Tuning a nanobody against a Nostocales PD-(D/E)XK nuclease family protein

A histidine in a loop just past a helix is the landmark of this site, offering a ring that can both pack and hydrogen-bond. The target is a PD-(D/E)XK nuclease family protein from Nostocales, possibly just one domain of it, and the binder is a 121-residue nanobody. All structures and binding outcomes here are computed, with nothing measured at the bench.

Target sequence: MPPISKTFLHLSQGQLKLFEKCPRQFQYTYLEQLYSPNNQEHEELQNLGSSFHLLMHQQEIGLPVSSFLQADDQLQRWMSNVIEIAPEIVHPNVCDETSRYSEHSRMLQVDDYLLTVIYDLLIVQKNKAQIIDWKTYPKPPNKIYLGQSWQTLLYLYVLAETSHYLPEDICMTYYFVQYLGKPKSINFN

Starting nanobody: QVQLVESGGGLVQPGGSLRLSCAASGISIRGNIMGWYRQAPGKQRELVARSLSDGITRYADSVKGRFTISRDNDKSTVYLQMNSLKPEDTAVYYCNIVIEYGNTHLYTPSWGQGTQVTVSS

A model of the two together, with the target as the first chain:
């Protein structure tokens, strides 16, 4: 087995978004490693959205979630919203011959770059695959804008390049659990 | 070391045919995703065709019905049969194999050096 001994630039959707927006900050933060080592992790540790992603992950792998639901009424509401809009995702039919991978990462080497994605939930069947992403901010962006975002493009691309599914059989669904007090989904192919 | 060597390119008139070959060494192509890509001058490299490990194939819309990808696992070779060639098919054609080492979810493509296809009268 060849070891991974080369130094690669890891590119996630967030890093690509930063490069597009501000190349000087991208160079400073990621190429020269001059950012604070705690900056990103502190924000995530206090983020209610991060707690929801962890809740959904633990639910998916069969771990107890009651402490999350008891800790915050907002998490209870978001969980109820997901069950309302996507009961088949939260309570799957076991007869569907599906495989499910929660917090599933993939990495694809392109030249000196390592494109990295983390799917909140990847659901695969014989001939099709669905990427699920939970969004907890209040208002979804316009569908056209969301479809052109690095998250949508990169997540679909990496799965298409690394799996046995045809691109037309891969889709990505965003679930916006807080949208105007009602959940909403947006799908891309 | 994994190496891919493309061959079969050349100059051909519009409407003609070519068959490209990509011989792999250092790995079995069985169970791996194989693909043909092309890059015309001044353009991005684009997918032409893929052969998935389960026998499913995928084609770019611009080549559907004209190009056929196939493989011979015993000879570790993937082919691209190109029929009804057009001037816009002029490009360097590259073969690749996508390798996952173990169950690491790290996917590393390996590329050939390319073969030139020129469609001109």
């Amino acid at each position: 087995m060849p070891p991974i001994s080369k130094t690669f630039l890891h590119l996630s959707q967030g890093q690509l978004k930063l490069f597009e927006k501000c190349p000087r900050q991208f160079q400073y933060t990621y190429l020269e490693q001059l950012y604070s080592p705690n900056n990103q992790e502190h924000e995530e540790l206090q983020n209610l959205g991060s707690s929801f992603h962890l809740l959904m992950h633990q639910q998916e792998i069969g771990l107890p979630v009651s402490s999350f639901l008891q800790a915050d009424d907002q998490l209870q509401r978001w969980m109820s919203n997901v069950i309302e809009i996507a009961p088949e995702i939260v309570h799957p039919n076991v007869c569907d011959e599906t495989s499910r991978y929660s917090e599933h990462s993939r990495m694809l080497q392109v030249d000196d770059y390592l494109l990295t994605v983390i799917y909140d939930l990847l659901i695969v069947q014989k001939n099709k695959a669905q990427i699920i992403d939970w969004k907890t901010y209040p208002k979804p962006p316009n569908k056209i804008y969301l479809g052109q975002s690095w998250q949508t493009l990169l997540y679909l691309y990496v799965l298409a390049e690394t799996s046995h599914y045809l691109p037309e059989d891969i889709c990505m669904t965003y679930y916006f659990v807080q949208y105007l007090g009602k959940p909403k989904s947006i799908n891309f192919n | 070391q994994v190496q891919l060597v493309e061959s079969g390119g050349g100059l051909v008139q519009p409407g003609g045919s070519l068959r490209l070959s990509c011989a792999a060494s250092g790995i079995s192509i069985r169970g791996n995703i194989m693909g043909w890509y092309r890059q015309a001058p001044g353009k991005q490299r684009e997918l032409v065709a893929r052969s998935l490990s389960d026998g499913i194939t995928r084609y770019a819309d611009s080549v559907k019905g004209r190009f056929t990808i196939s493989r011979d696992n015993d000879k570790s070779t993937v082919y691209l049969q190109m029929n009804s060639l057009k001037p816009e098919d002029t490009a360097v054609y590259y073969c690749n194999i996508v390798i996952e080492y173990g169950n690491t979810h790290l996917y590393t493509p390996s590329w050939g050096q390319g073969t030139q296809v020129t469609v001109s009268s």

Numbering runs sequentially along each chain, with no antibody scheme. That histidine is the target's H164. In the starting model, CDR1 and CDR2 meet its loop and the preceding helix, while CDR3 runs along the target strand from H104 to Q109 and reaches the N-terminus. Each round makes a change to the working design, meaning the best so far, and is judged against it.

In round 1, T108H is predicted to weaken binding. The binder's T108, in CDR3, hydrogen-bonds to the target's Q109, and with histidine there the complex has no reliable pose. A bulky ring probably fits this spot less well than the compact, branched threonine, which stays.

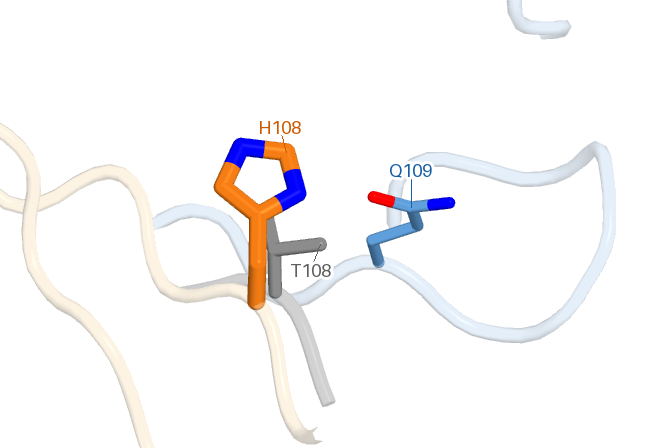
T108H beside target Q109, with the old side chain gray, the new one orange and target residues blue, as in all the close-ups. Dashes in these pictures mark polar contacts in a single prediction; the text goes by what most predictions agree on, which may be fewer bonds.

Round 2 is R50I, and the computed consequence for complex formation is a large loss. R50, in CDR2, hydrogen-bonds to the backbone of target A160 and E161 and rests against E161. Isoleucine has neither the reach nor the donor groups for that job, which may be why the variant cannot be placed with confidence.

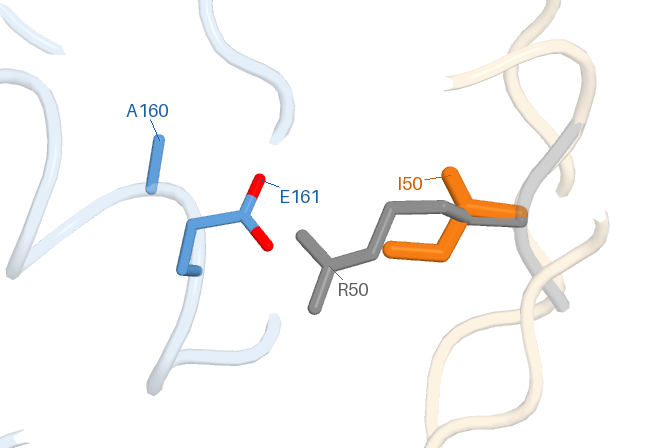
R50I laid onto the earlier design's pose, with target A160 and E161.

V98P, in round 3, makes the nanobody bind much worse in the model. V98 only grazes target E161, so lost contact hardly explains why no convincing pose emerges. It sits at the base of CDR3, where I suspect valine helps set the loop's course.

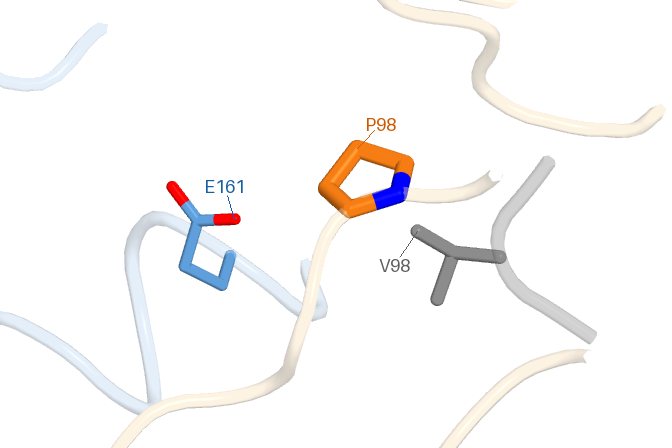
V98P laid onto the earlier design's pose, near target E161.

Round 4 brings Y107F, which seems not to matter for predicted binding. The CDR3 tyrosine hydrogen-bonds to target R106, packs against R106 and T162, and pairs its backbone with M107 and Q109. Phenylalanine gives up the bond to R106, keeps the rest and adds contact with target L108. The hydroxyl looks dispensable, but with no gain the working design keeps tyrosine.

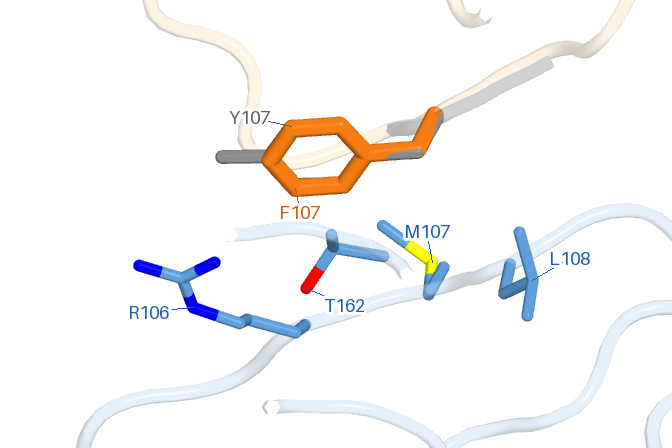
Y107F among target R106, M107, L108 and T162.

The predicted outcome for Y107T in round 5 is a large loss. No dependable pose remains. Threonine has a hydroxyl but is too short to span target R106 and T162 as the ring does. Taken with the phenylalanine result, this suggests the aromatic ring is what counts.

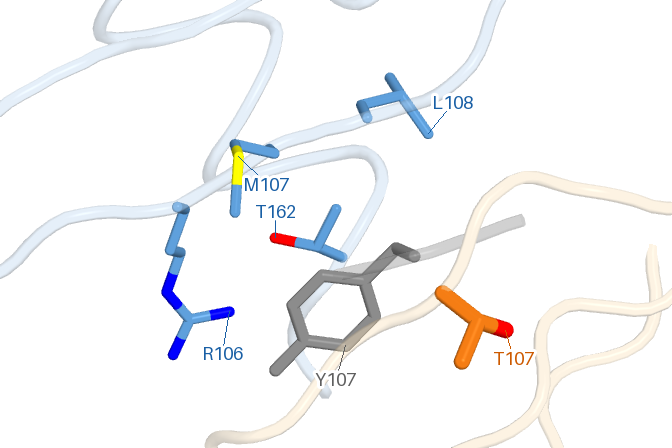
Y107T laid onto the earlier design's pose, with target R106, M107, L108 and T162.

Honestly, round 6's L52E looks like a big step backward in the prediction. L52, in CDR2, lies against target H164, whereas the glutamate variant finds no clear pose. Replacing a greasy contact with a carboxylate that prefers water is a plausible cause, especially near the target's acidic E161 and D169.

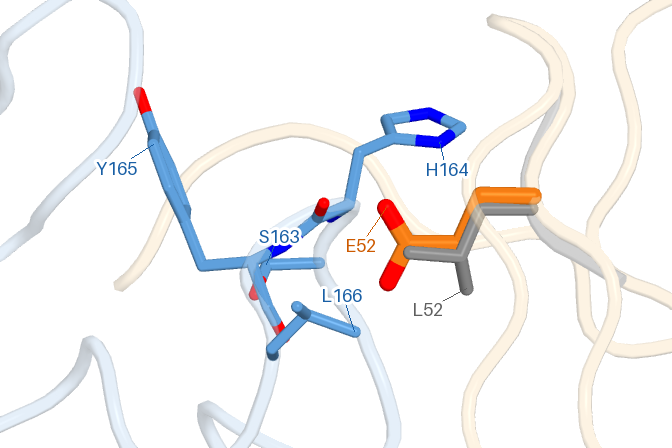
L52E laid onto the earlier design's pose, with target S163, H164, Y165 and L166.

In round 7, G55D is predicted to strengthen binding. Neither glycine nor aspartate at this CDR2 position keeps steady contact with the target, so the contacts offer no explanation. Aspartate might steady the turn, but that is a guess. G55D joins the working design.

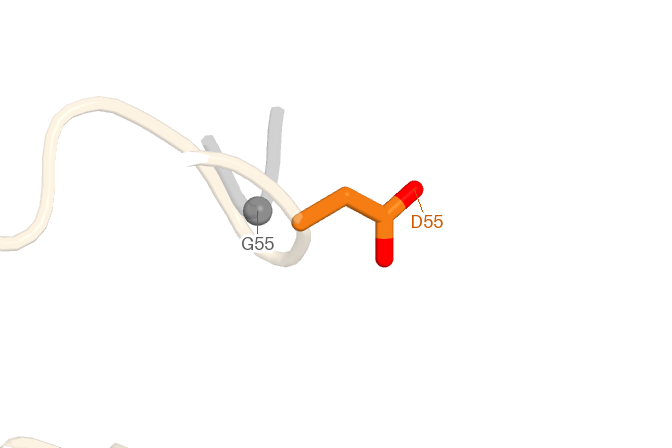
G55D, with no target residue close enough to be drawn.

Round 8 is P109Q, and the modelled effect on the complex is a large loss. The binder's P109, in CDR3, nestles against the target's L108 and Q109, and the variant has no trustworthy pose. Proline likely supplies both a compact nonpolar surface and a fixed backbone bend, which flexible glutamine cannot.

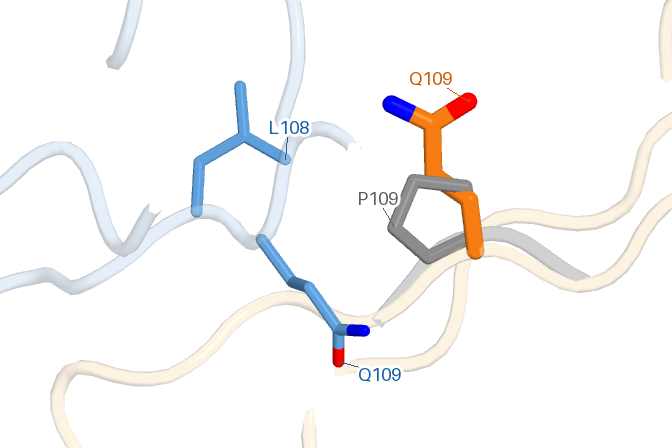
P109Q laid onto the earlier design's pose, with target L108 and Q109.

R50I, tried in round 9 on the G55D background, makes predicted binding much worse. The arginine still donates hydrogen bonds to the backbone of target A160 and E161, and without it the pose again becomes uncertain. Those carbonyls near the helix end seem to need a long, positively charged donor.

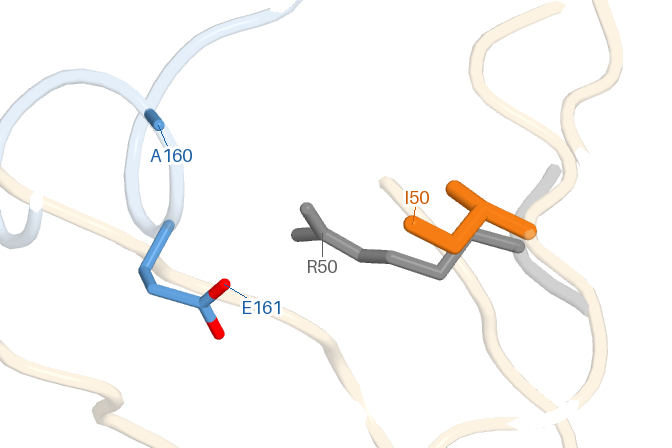
R50I laid onto the pose of the G55D design, with target A160 and E161.

Round 10 brings I56L, which seems to help binding in the model. In the working design, this CDR2 isoleucine only brushes target H164, while leucine packs against both H164 and K126. Branching farther from the backbone probably lets the same bulk reach them better. Elsewhere, the binder's I33 gains contact with target T162, and its T108 regains the hydrogen bond to Q109. I56L is carried forward.

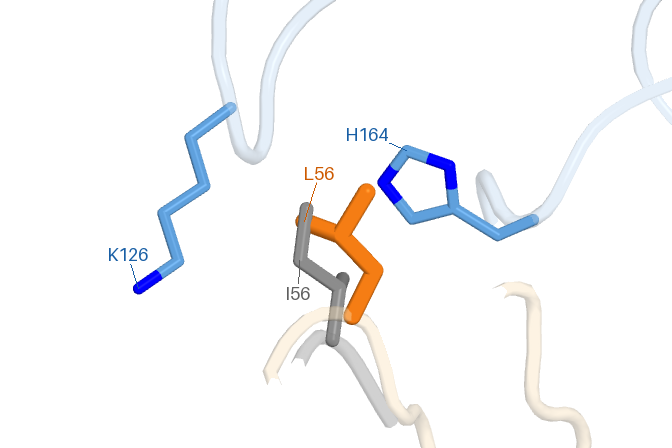
I56L with target K126 and H164, the old binder laid onto the new pose.

The computed outcome for L106Y in round 11 is a loss. The CDR3 leucine packs against target M107, and tyrosine keeps that while also reaching P2 and L114. The binder's L47 and H105 pick up contacts with target L166 and R106, respectively. The added contacts don't explain the drop, but they do show that touching more of the target need not improve a design.

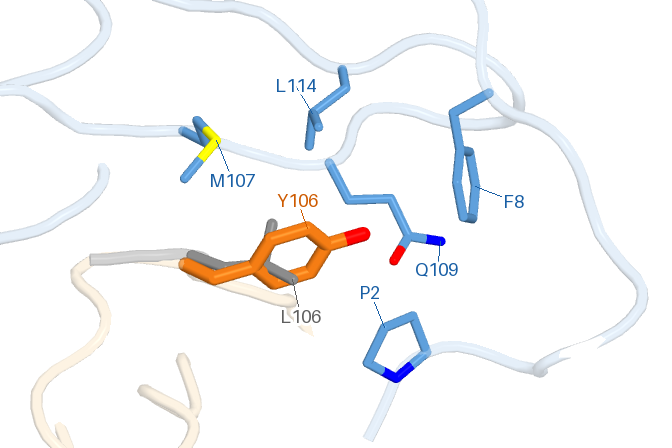
L106Y with target P2, F8, M107, Q109 and L114.

Honestly, round 12's Y101P looks like a step backward for predicted binding. Y101, in CDR3, lies across the target's M1, P2 and P3, as aromatic rings often do with prolines. The new proline holds no lasting target contact, and the bond from binder T108 to target Q109 goes too. Both the missing ring and a reshaped loop could contribute.

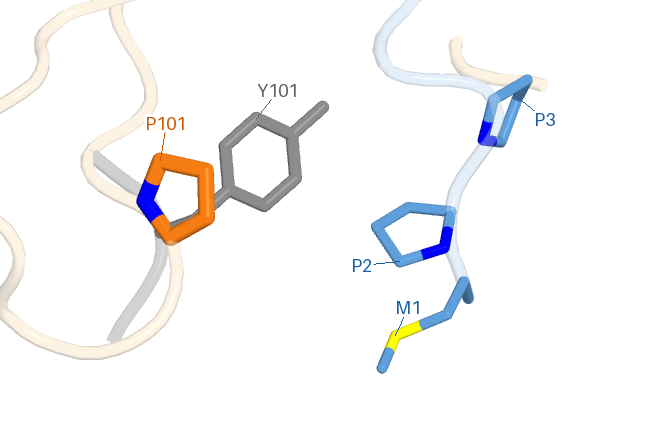
Y101P beside target M1, P2 and P3.

In round 13, H105V is predicted to weaken binding sharply. The binder's H105 packs against target H104 and makes a backbone hydrogen bond with M107. Valine could make that bond in principle, yet the model settles on no firm pose. The histidine side chain may therefore help seat CDR3 on the strand.

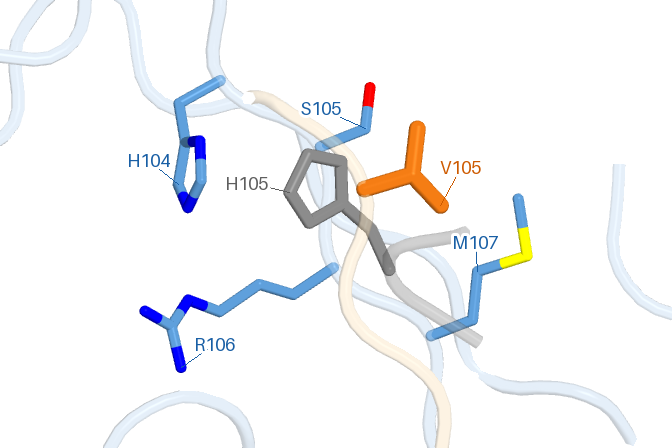
H105V with target H104, S105, R106 and M107.

Round 14 is V98H, and the predicted consequence is a large loss. Valine again only skims target E161, and the variant's placement is unreliable. With proline and histidine both faring badly, my inference is that the base of CDR3 needs a small, strand-friendly side chain for the loop's own structure.

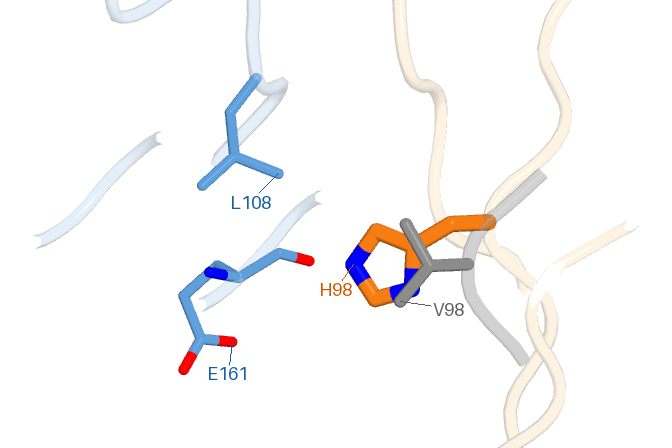
V98H near target L108 and E161.

L106P, in round 15, makes the nanobody bind far worse in the model. Proline keeps leucine's contact with target M107 and adds L114, but the neighbouring binder H105 loses its packing on target H104 and its backbone bond to M107. Proline probably distorts the strand pairing. Leucine stays, having outdone both this and tyrosine.

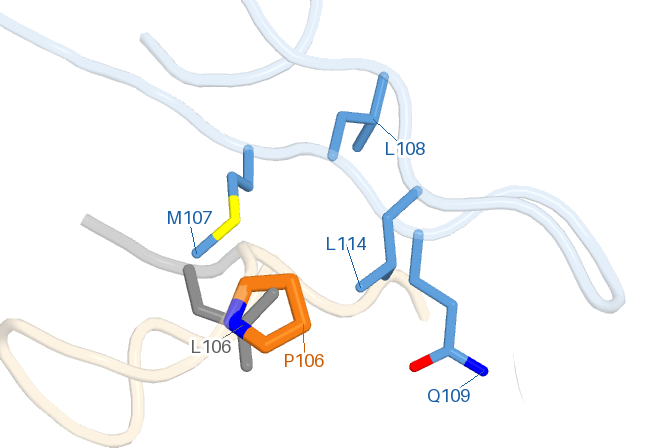
L106P with target M107, L108, Q109 and L114.

Round 16 brings R58N, which seems to hurt predicted binding badly. In the working design, this CDR2 arginine lies along target H164 and L166 and forms a salt bridge with D169. Asparagine is short and neutral, so it likely forfeits both roles, and no credible pose is found.

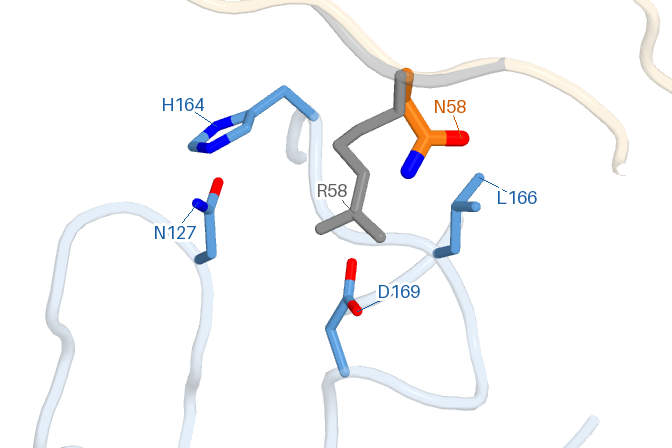
R58N laid onto the earlier design's pose, with target N127, H164, L166 and D169.

The modelled outcome for I33R in round 17 is a gain. Isoleucine, in CDR1, packs against target T162 and S163. Arginine lets go of T162, stays against S163 and adds a hydrogen bond to its backbone. As with the binder's R50, a long donor appears to suit the backbone around this helix end. I33R enters the working design.

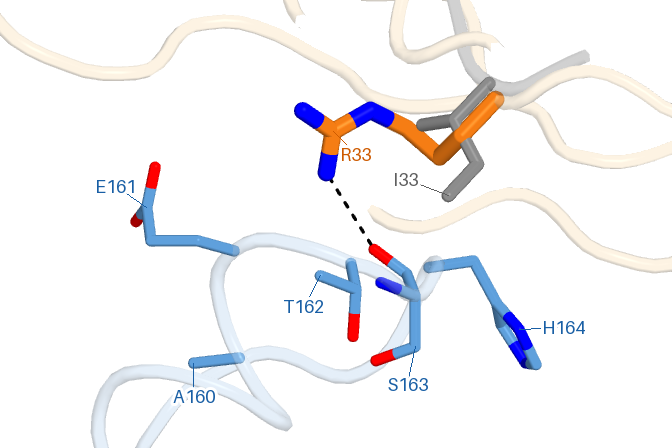
I33R with target A160, E161, T162, S163 and H164.

Honestly, round 18's T108S looks like a step backward in the computed binding. Serine keeps the hydrogen bond to target Q109 and also packs against it, while binder L106 gains contact with target L114, so the contacts don't account for the loss. Since histidine also fell short, threonine's branched shape may matter for holding CDR3 extended.

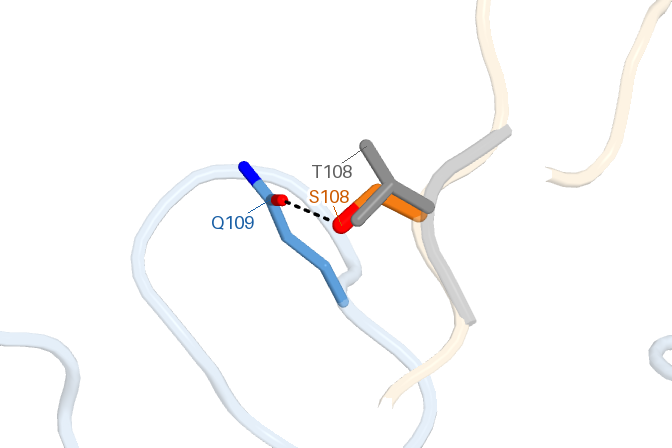
T108S beside target Q109.

The best design overall is I33R/G55D/I56L. It is predicted to bind far better than the start, though the modelled interface is only moderately confident.

Final nanobody: QVQLVESGGGLVQPGGSLRLSCAASGISIRGNRMGWYRQAPGKQRELVARSLSDDLTRYADSVKGRFTISRDNDKSTVYLQMNSLKPEDTAVYYCNIVIEYGNTHLYTPSWGQGTQVTVSS

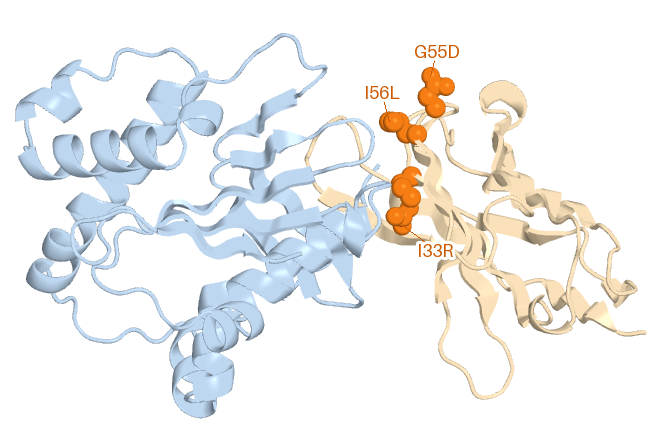
The whole final complex, with the target pale blue, the binder pale orange and the side chains that differ from the start as orange spheres.

Around the target's H164, the predictions favor long, positive side chains alongside nonpolar packing. In the final model, binder R33 bonds to the S163 backbone, R50 bonds to the A160 and Y165 backbone and pairs with E161, and R58 pairs with D169. Leucines at binder positions 52 and 56 lie against H164, with L56 also reaching K126. Aspartate at 55 is favored for reasons the contacts don't reveal.

Along the target's strand, they favor a CDR3 that keeps its backbone pairing with M107 and Q109. On the binder, that means histidine at 105, leucine at 106, tyrosine or phenylalanine at 107, threonine at 108 and proline at 109, with Y101 covering the target's N-terminus and V98 supporting the loop's base.

They argue against trading R50 or R58 for short, neutral residues, putting an acid at binder position 52, shrinking the ring at 107, or introducing proline at 98, 101 or 106. Be wary, too, of judging a change by added contacts or disturbing a residue because it has few.